The target is hypoxanthine phosphoribosyltransferase from Planctomycetota.

Target sequence: MMNDDTEKNQNTIEHENITVLIDEDRIARRVAELAARIESDLGSLEGEITLVPIMTGSMLFVSDLIRRLKLPLRIAPVTVQSYPGTATTSRGAHLQTPIPEVLRDSHVVLVDDILDSGGTLSMLRRLVEAVEPRSIRACVLLDKQVERSHEVGCEYAGFEIADEFVVGYGLDHDGLYRNLPFIGTLKALEHD

Starting minibinder sequence: MSERERLLAELIDLMEDLPDPIILNDKFIEALKNKSIEELKAIIPFFKVLVEIVERWRRRRRRR

Folding the sequences together gives this model.
Amino acid sequence: MMNDDTEKNQNTIEHENITVLIDEDRIARRVAELAARIESDLGSLEGEITLVPIMTGSMLFVSDLIRRLKLPLRIAPVTVQSYPGTATTSRGAHLQTPIPEVLRDSHVVLVDDILDSGGTLSMLRRLVEAVEPRSIRACVLLDKQVERSHEVGCEYAGFEIADEFVVGYGLDHDGLYRNLPFIGTLKALEHD
Amino acid sequence: MSERERLLAELIDLMEDLPDPIILNDKFIEALKNKSIEELKAIIPFFKVLVEIVERWRRRRRRR
């Protein structure tokens, strides 16, 4: 008795707190368009092509993107960590994995879920440049319309969004909502 | 065995089967040991998708 009603009510409440910003069909169409642009730009180039997904938020985006790319690709994921302040001066994102040496002489595409401040992407461009790739490009699903402390170009951007807190399609809040098939905003985040 | 240890063991088993062209190194595996349980739960399906995609690429290469 209690478990059935509780489980149903809990699932309904979680979805009631989320307003859909970009639905599943829009995401799928846009990912197909991004894949087509990447294929058009890279398909005639000489050299190997390597995607560098930035884990973990980009995983759903990358999975859908690479299913549509018909190019021979290498895939070399990296991960970053924010230091939460065990040091007295937390300093944004820090790369937890070395830049793969396979990126030398490769056409590199960095892939992330969201371009916010630009700090992660700026750091990765500099680190990747140091291993002398043939080219560096970036692809993000969401381009947040904010003032940036780092001026980073992004050759492939899916959607421009307002400065809002978003969840879904790999993006989480406290480990929740990654599995939603759409991108949404949370109405009750101020209460937390 | 803890849930964390079970998830890490599952991930390591999966990574032993990762085919070319998926590139991992020991530092990436070390970084995974520091991920939260909910992150590990999200990462495992991602790597299963990567394996599926590479197998699809291998089938297509045979037809060329």

All structures and binding effects described here are predicted by computation rather than measured in a laboratory.

## Trial 1: I22M, K27S, A31T

In the starting binder, loop residue I22 grazes target I75, while K27 and A31 in helix 2 rest against target P98 and Q96, respectively. The binder with I22M, K27S and A31T is predicted to underperform the starting design, which is kept.

The variant has no reliable placement on the target. Serine may be too short to cover target P98, but its effect cannot be separated from the other replacements.

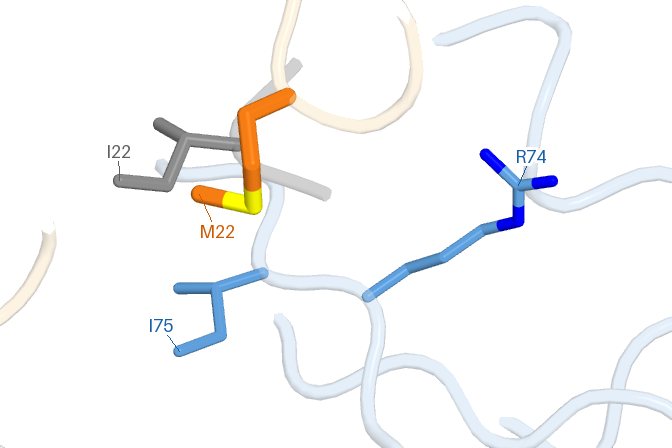
I22M near target R74 and I75, with the old side chain in gray, the new one in orange and target residues in blue. Each close-up shows one of several predicted models, with close polar atoms joined by dashes; the description keeps to bonds found in a majority of the models.

## Trial 2: L24Y, V49D, I53Q

Binder loop residue L24 lies against target P77. In helix 3, V49 contacts target S63 and R67, and I53 contacts target I66 and R67. The binder bearing L24Y, V49D and I53Q is expected to engage the target far less tightly than the best design so far.

No convincing complex forms in the model. Charged and polar groups are costly to bury, so placing them on this nonpolar helix face is a plausible cause, although the larger tyrosine may contribute.

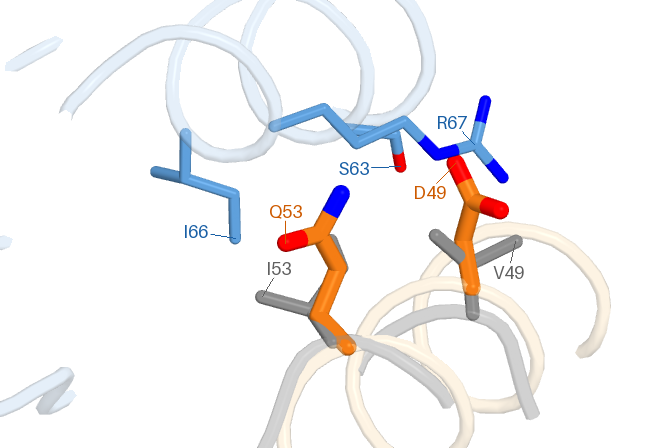
V49D and I53Q, overlaid on the earlier pose, with target S63, I66 and R67.

## Trial 3: E38R, E52L

Both glutamates sit in binder helix 3, where E38 brushes target G175 and E52 forms a salt bridge with target R67. Swapped into the best design so far, E38R and E52L severely impair predicted binding.

The new contacts are uncertain. Leucine cannot form the salt bridge, and E38R reverses a charge at the interface edge, so either could be responsible.

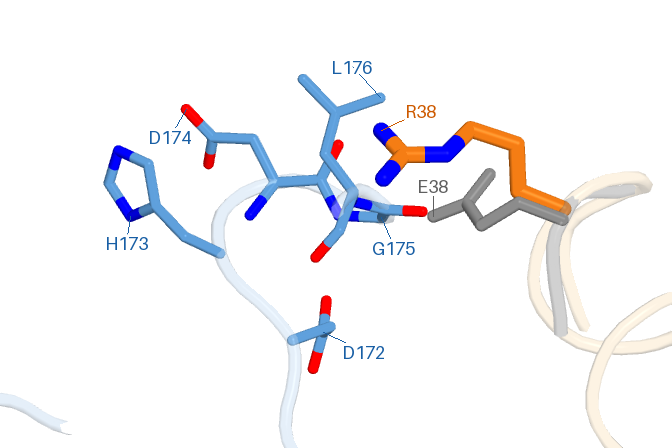
E38R, overlaid on the earlier pose, beside target D172 through L176.

## Trial 4: F28I, A31S

In binder helix 2, F28 nestles among target M55, P77, V78, T79 and T97, and A31 meets target Q96. According to the structural model, F28I with A31S greatly decreases binding relative to the best design so far.

The variant finds no well-defined position. Isoleucine probably cannot fill the space occupied by the flat aromatic ring, though this replacement is not tested alone.

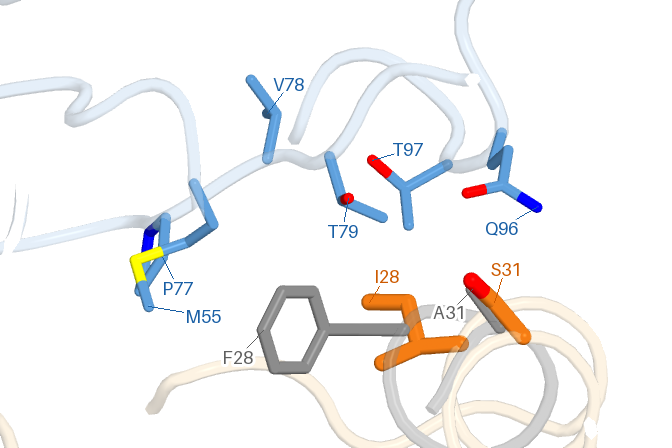
F28I and A31S, overlaid on the earlier pose, among target M55, P77, V78, T79, Q96 and T97.

## Trial 5: E38R, R56L

Binder helix 3 residues E38 and R56 make only glancing contact with target G175 and R67, respectively. For this binder, combining E38R and R56L is predicted to hinder binding severely.

There is no dependable bound structure, and such light original contacts do not explain the size of the loss. E38R is shared with trial 3, which makes it a suspect without isolating it.

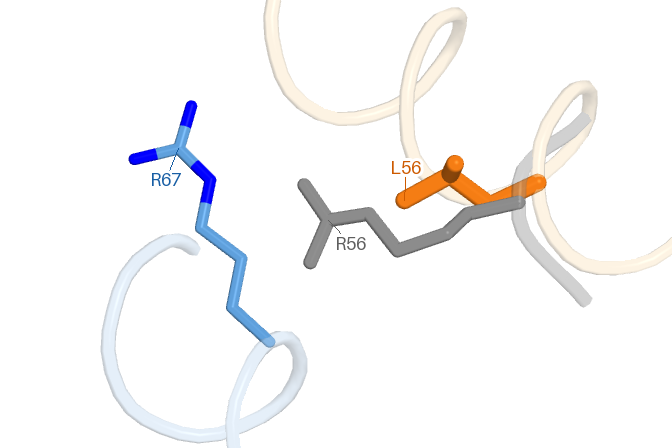
R56L, overlaid on the earlier pose, near target R67.

## Trial 6: E52Q

This single replacement turns binder E52, the salt-bridge partner of target R67, into glutamine. The binder with E52Q is predicted to underperform the best design so far by a wide margin.

Its position on the target is unresolved. Glutamine has nearly the shape of glutamate but no charge, which suggests that the negative charge matters here.

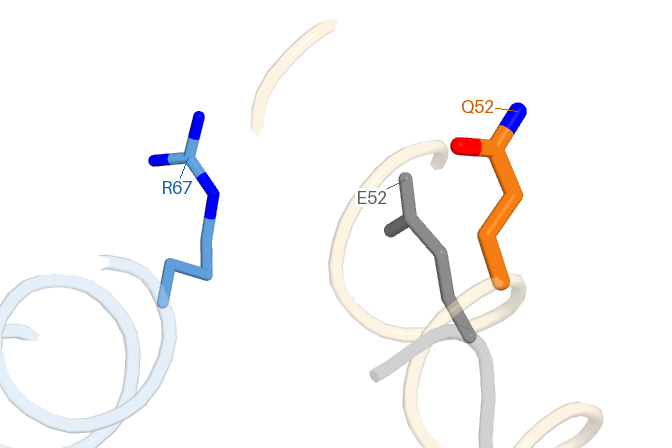
E52Q beside target R67.

## Trial 7: I23P, L32A

Binder loop residue I23 hydrogen-bonds backbone to backbone with target I75 and leans on target A76 and V102. L32, in binder helix 2, has no consistent target contact. The binder bearing I23P and L32A is expected to engage the target much less tightly than the best design so far.

No trustworthy pose emerges. Proline lacks an amide hydrogen and restricts the backbone, so it may disrupt the pairing with target I75. L32A could also loosen the binder's own fold.

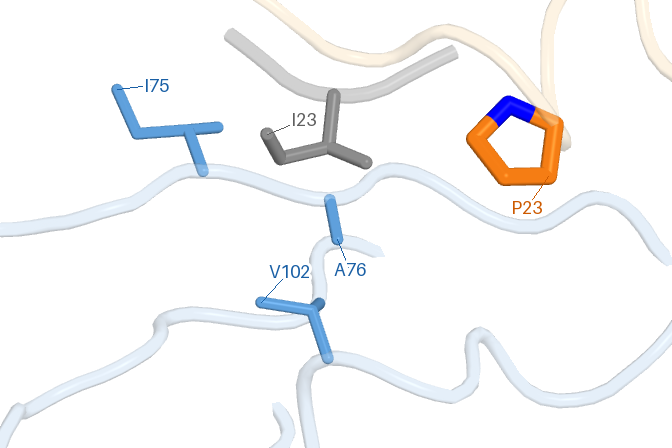
I23P, overlaid on the earlier pose, with target I75, A76 and V102.

## Trial 8: I22F, R56W, R64Y

Binder I22 in the loop and R56 in helix 3 lightly touch target I75 and R67, respectively, and the binder's terminal R64 has no lasting contact. Swapped into the best design so far, I22F, R56W and R64Y sharply impair computed binding.

The model cannot place this variant with confidence. Bulky rings might crowd the interface edges, but the old contacts offer no clear explanation.

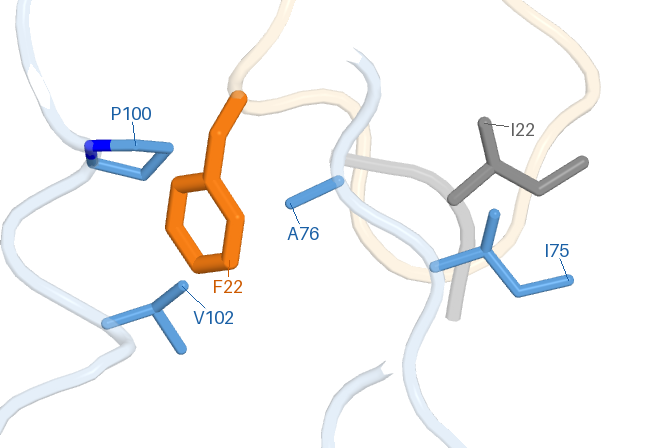
I22F, overlaid on the earlier pose, near target I75, A76, P100 and V102.

## Trial 9: N25M, A42L

Binder loop residue N25 sits against target P98, and A42 in helix 3 sits against target M59. According to the structural model, N25M with A42L strongly decreases binding, so the starting design remains the best design so far.

The bound arrangement is unclear. Asparagine often stabilizes a turn or the start of a helix, a role methionine fills poorly, while leucine needs more room than alanine. This trial alone cannot distinguish those explanations.

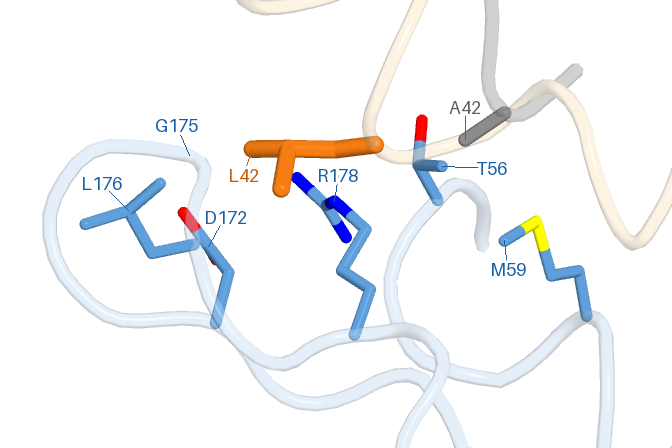
A42L, overlaid on the earlier pose, near target T56, M59, G175 and R178.

## Trial 10: A42L

Binder A42, which contacts target M59, now becomes leucine with N25 left intact. For this binder, A42L is predicted to help binding, and it is carried forward in the best design so far.

L42 reaches target T56, L60, G170 and R178, while contact with target M55 passes from binder F46 to I43. The longer nonpolar side chain likely fills space that alanine leaves open. This also points to N25M, alone or in combination with leucine, as the problem in trial 9.

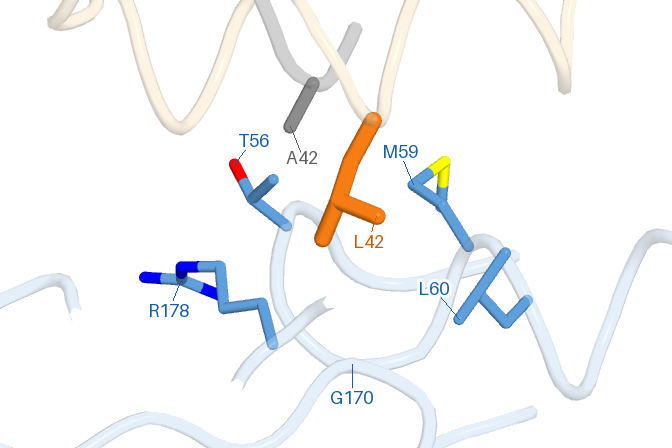
A42L among target T56, M59, L60, G170 and R178.

## Trial 11: I23Y, F46Y, L50M

Binder I23 pairs with the backbone of target I75 and contacts target A76 and V102. In helix 3, F46 lies on target M59, V62 and P77, and L50 on target I75. The binder with I23Y, F46Y and L50M is predicted to fall far short of the best design so far.

No reliable complex is obtained. Burying a tyrosine hydroxyl in the nonpolar surroundings of position 46 may be costly, though the other replacements could also disturb the fit.

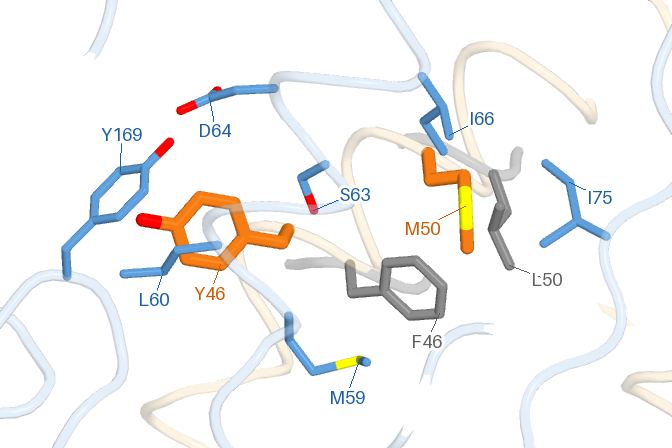
F46Y and L50M, overlaid on the earlier pose, near target M59, S63, I66 and I75.

## Trial 12: E52Q

E52Q is now made in the binder carrying L42, where E52 only skims target R67. The binder bearing E52Q is expected to engage the target far less tightly than the best design so far.

As in trial 6, its placement is uncertain. The faint contact does not account for so large a loss, but attraction between charges extends beyond direct contact and may still be important.

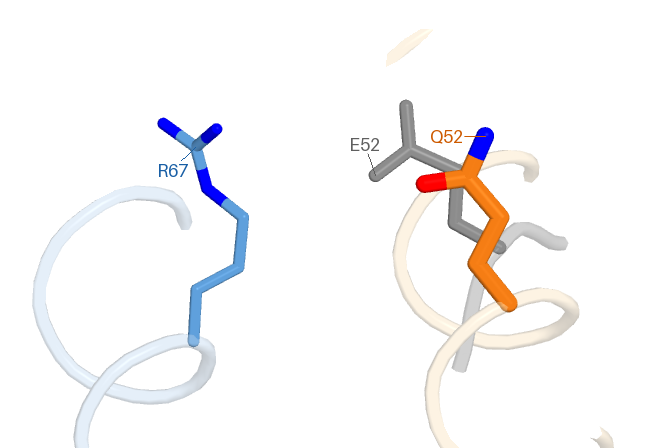
E52Q next to target R67.

## Trial 13: L42Y, W57P

In binder helix 3, L42 fits among target T56, L60, G170 and R178, and W57 just reaches target P72. Swapped into the best design so far, L42Y and W57P greatly impair modelled binding.

The variant has no settled pose. Tyrosine may be too large or polar for the space that suits leucine, and proline may break the helix.

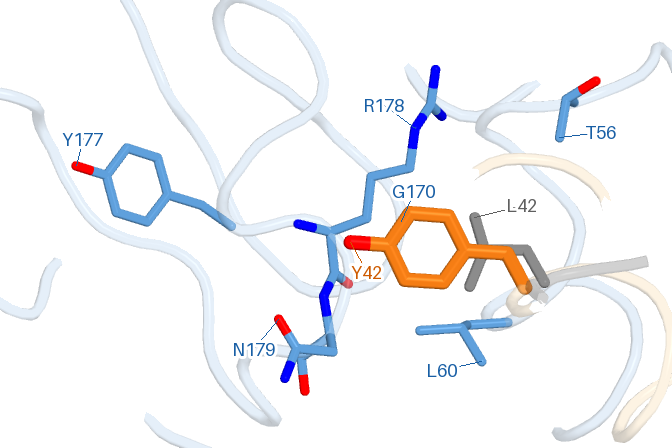
L42Y, overlaid on the earlier pose, near target T56, L60, G170 and R178.

## Trial 14: L24N, F46L

Binder L24 and F46 both contact target P77, and F46 also covers target M59 and V62. According to the structural model, L24N with F46L decreases binding far below that of the best design so far.

New contacts cannot be assigned reliably. Both replacements remove nonpolar surface from the same region, probably leaving this hydrophobic patch of the target poorly covered.

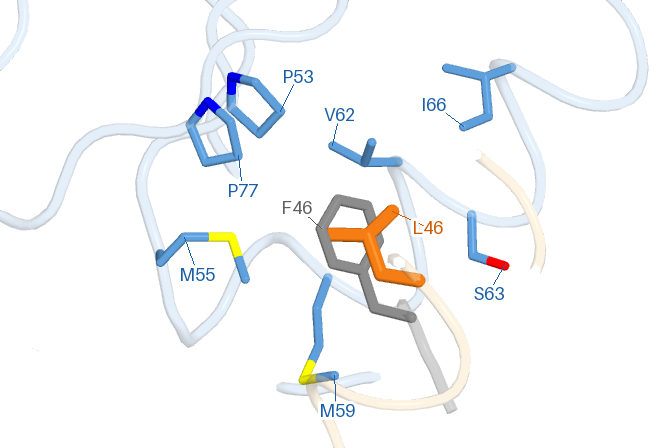
F46L with target M55, M59, V62 and P77.

## Trial 15: I23K, K27N

Binder I23 contacts target A76 and V102 alongside its backbone bond to target I75. Binder K27 at this stage only brushes target Q96, T97 and P98. For this binder, I23K with K27N is predicted to hinder binding, and neither is kept.

K23 retains the backbone bond and touches target R74 and V102, while N27 meets target P98. Binder F28 gains target T79, and binder L42 and I43 gain target M59, but I22 loses target I75 and L42 loses target L60. Lysine may suit the site poorly because it gives up target A76 and brings positive charge beside R74, although K27N could share the blame.

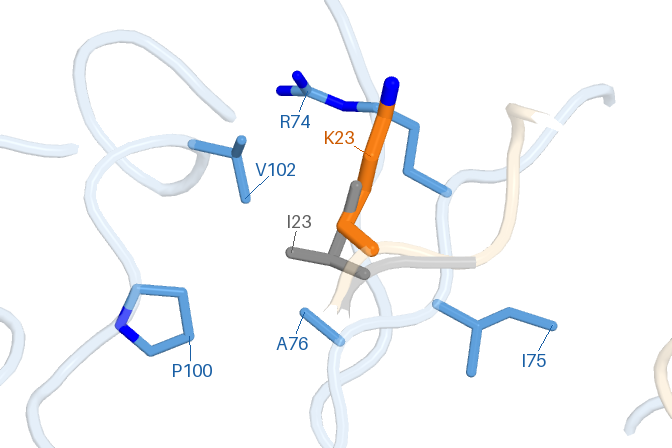
I23K among target R74, I75, A76, P100 and V102.

## Trial 16: K27R, A31P, L42K

In binder helix 2, K27 grazes target Q96, T97 and P98, and A31 grazes target T79 and Q96. Binder L42 contacts target T56, L60, G170 and R178. The binder with K27R, A31P and L42K is predicted to perform far below the best design so far.

The model gives no credible placement. Lysine at position 42 would put a positive charge near target R178, and proline may distort helix 2, but neither effect is isolated.

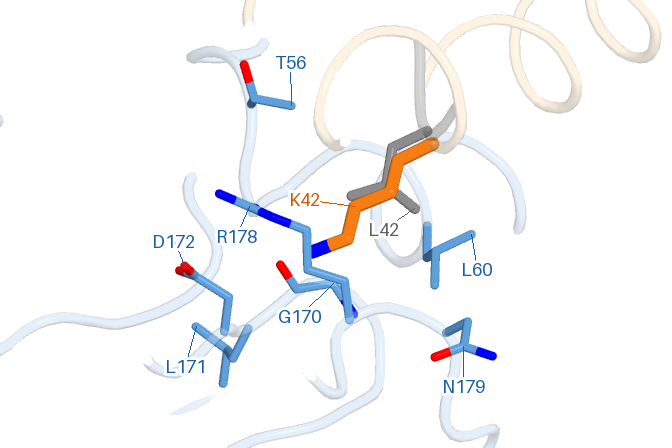
L42K, overlaid on the earlier pose, near target T56, L60, G170 and R178.

## Trial 17: K27D, I43V, I53V

Binder K27 sits loosely beside target Q96, T97 and P98. In helix 3, I43 contacts target M55 and T56, and I53 contacts target I66. Swapped into the best design so far, K27D, I43V and I53V boost predicted binding, and all are carried forward.

D27 lightly touches target T97 and P98, V43 rests on target M59, and V53 meets target I66 and R67. Binder K35 gains a hydrogen bond to target T56, and F28 gains target T79. Binder L42 trades target L60 for M59, and I22 loses target I75. The smaller valines may let helix 3 settle more comfortably while staying nonpolar, but the charge reversal at position 27 could matter too.

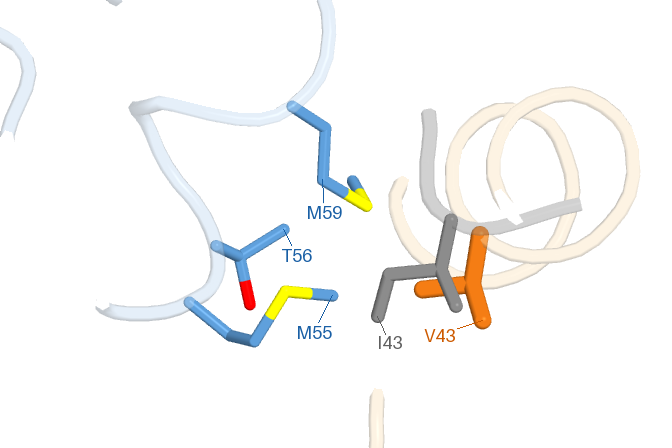
I43V beside target M55, T56 and M59.

## Trial 18: P21Y, V49A

Binder loop residue P21 lies against target R74 and shares a backbone hydrogen bond with target I75. In helix 3, V49 contacts target S63, I66 and R67. Swapped into the best design so far, P21Y and V49A boost computed binding, and both are kept.

Y21 preserves the proline's interactions, and A49 still touches target S63 and I66. Binder I22 regains target I75 and L42 picks up target T56 and L60, while F28 loses target T79 and both L42 and V43 lose target M59. The tyrosine ring may offer target R74 a broader surface, and alanine may let the helix sit closer. Neither can be credited alone.

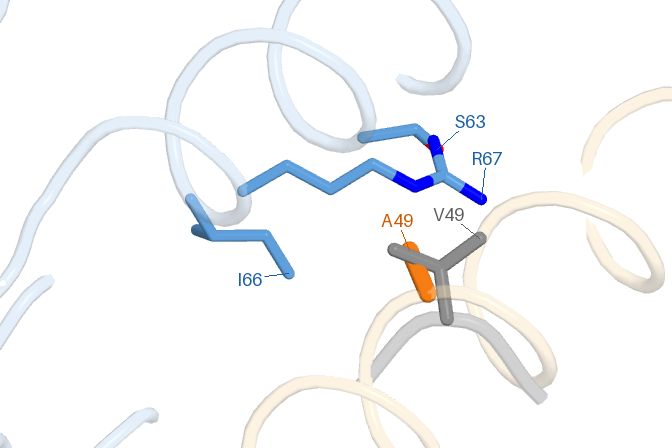
V49A beside target S63, I66 and R67.

## The resulting design

The overall best design comes from trial 18 and carries P21Y, K27D, A42L, I43V, V49A and I53V. It is predicted to bind far better than the starting design, and its interface is modelled with confidence.

Final sequence: MSERERLLAELIDLMEDLPDYIILNDDFIEALKNKSIEELKLVIPFFKALVEVVERWRRRRRRR

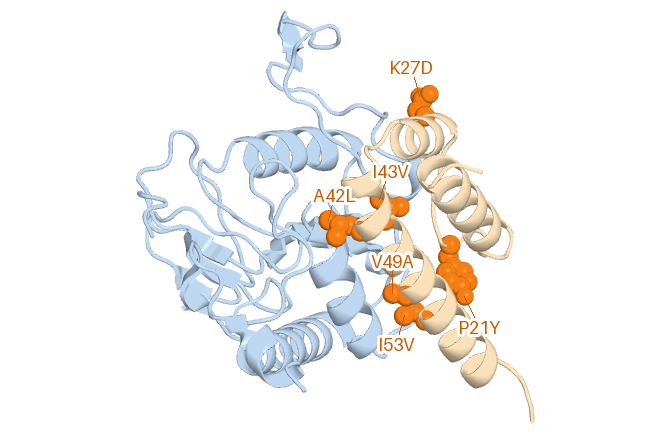
The whole final complex, with the target in pale blue, the binder in pale orange and side chains that differ from the start as orange spheres.

## What this target wants from a binder

The predictions favor a binder loop whose backbone pairs with target I75 at positions 21 and 23. Tyrosine at 21 fits beside target R74, and nonpolar I22, I23 and L24 cover target I75, A76, P77 and V102. They also favor keeping phenylalanine at binder position 28, against target M55, P77 and V78, and at 46, against target M59 and V62, though both are only tested alongside other replacements.

The clearest evidence, from single replacements, lies in binder helix 3. Position 42 favors leucine, which reaches target T56, L60, G170 and R178, and position 52 favors negatively charged glutamate opposite target R67. Compact nonpolar residues appear to suit binder positions 43, 49 and 53. In the final model, binder R56, W57 and R60 also hydrogen-bond to the target backbone between I66 and L71, with W57 resting on target L71, P72 and L73.

The predictions disfavor neutralizing binder E52, and probably replacing binder N25 with methionine. More tentatively, the combined replacements argue against proline at binder position 23 or within the helices, lysine or tyrosine at 23 and 42, arginine at 38, and added polar groups at 24, 46, 49 and 53.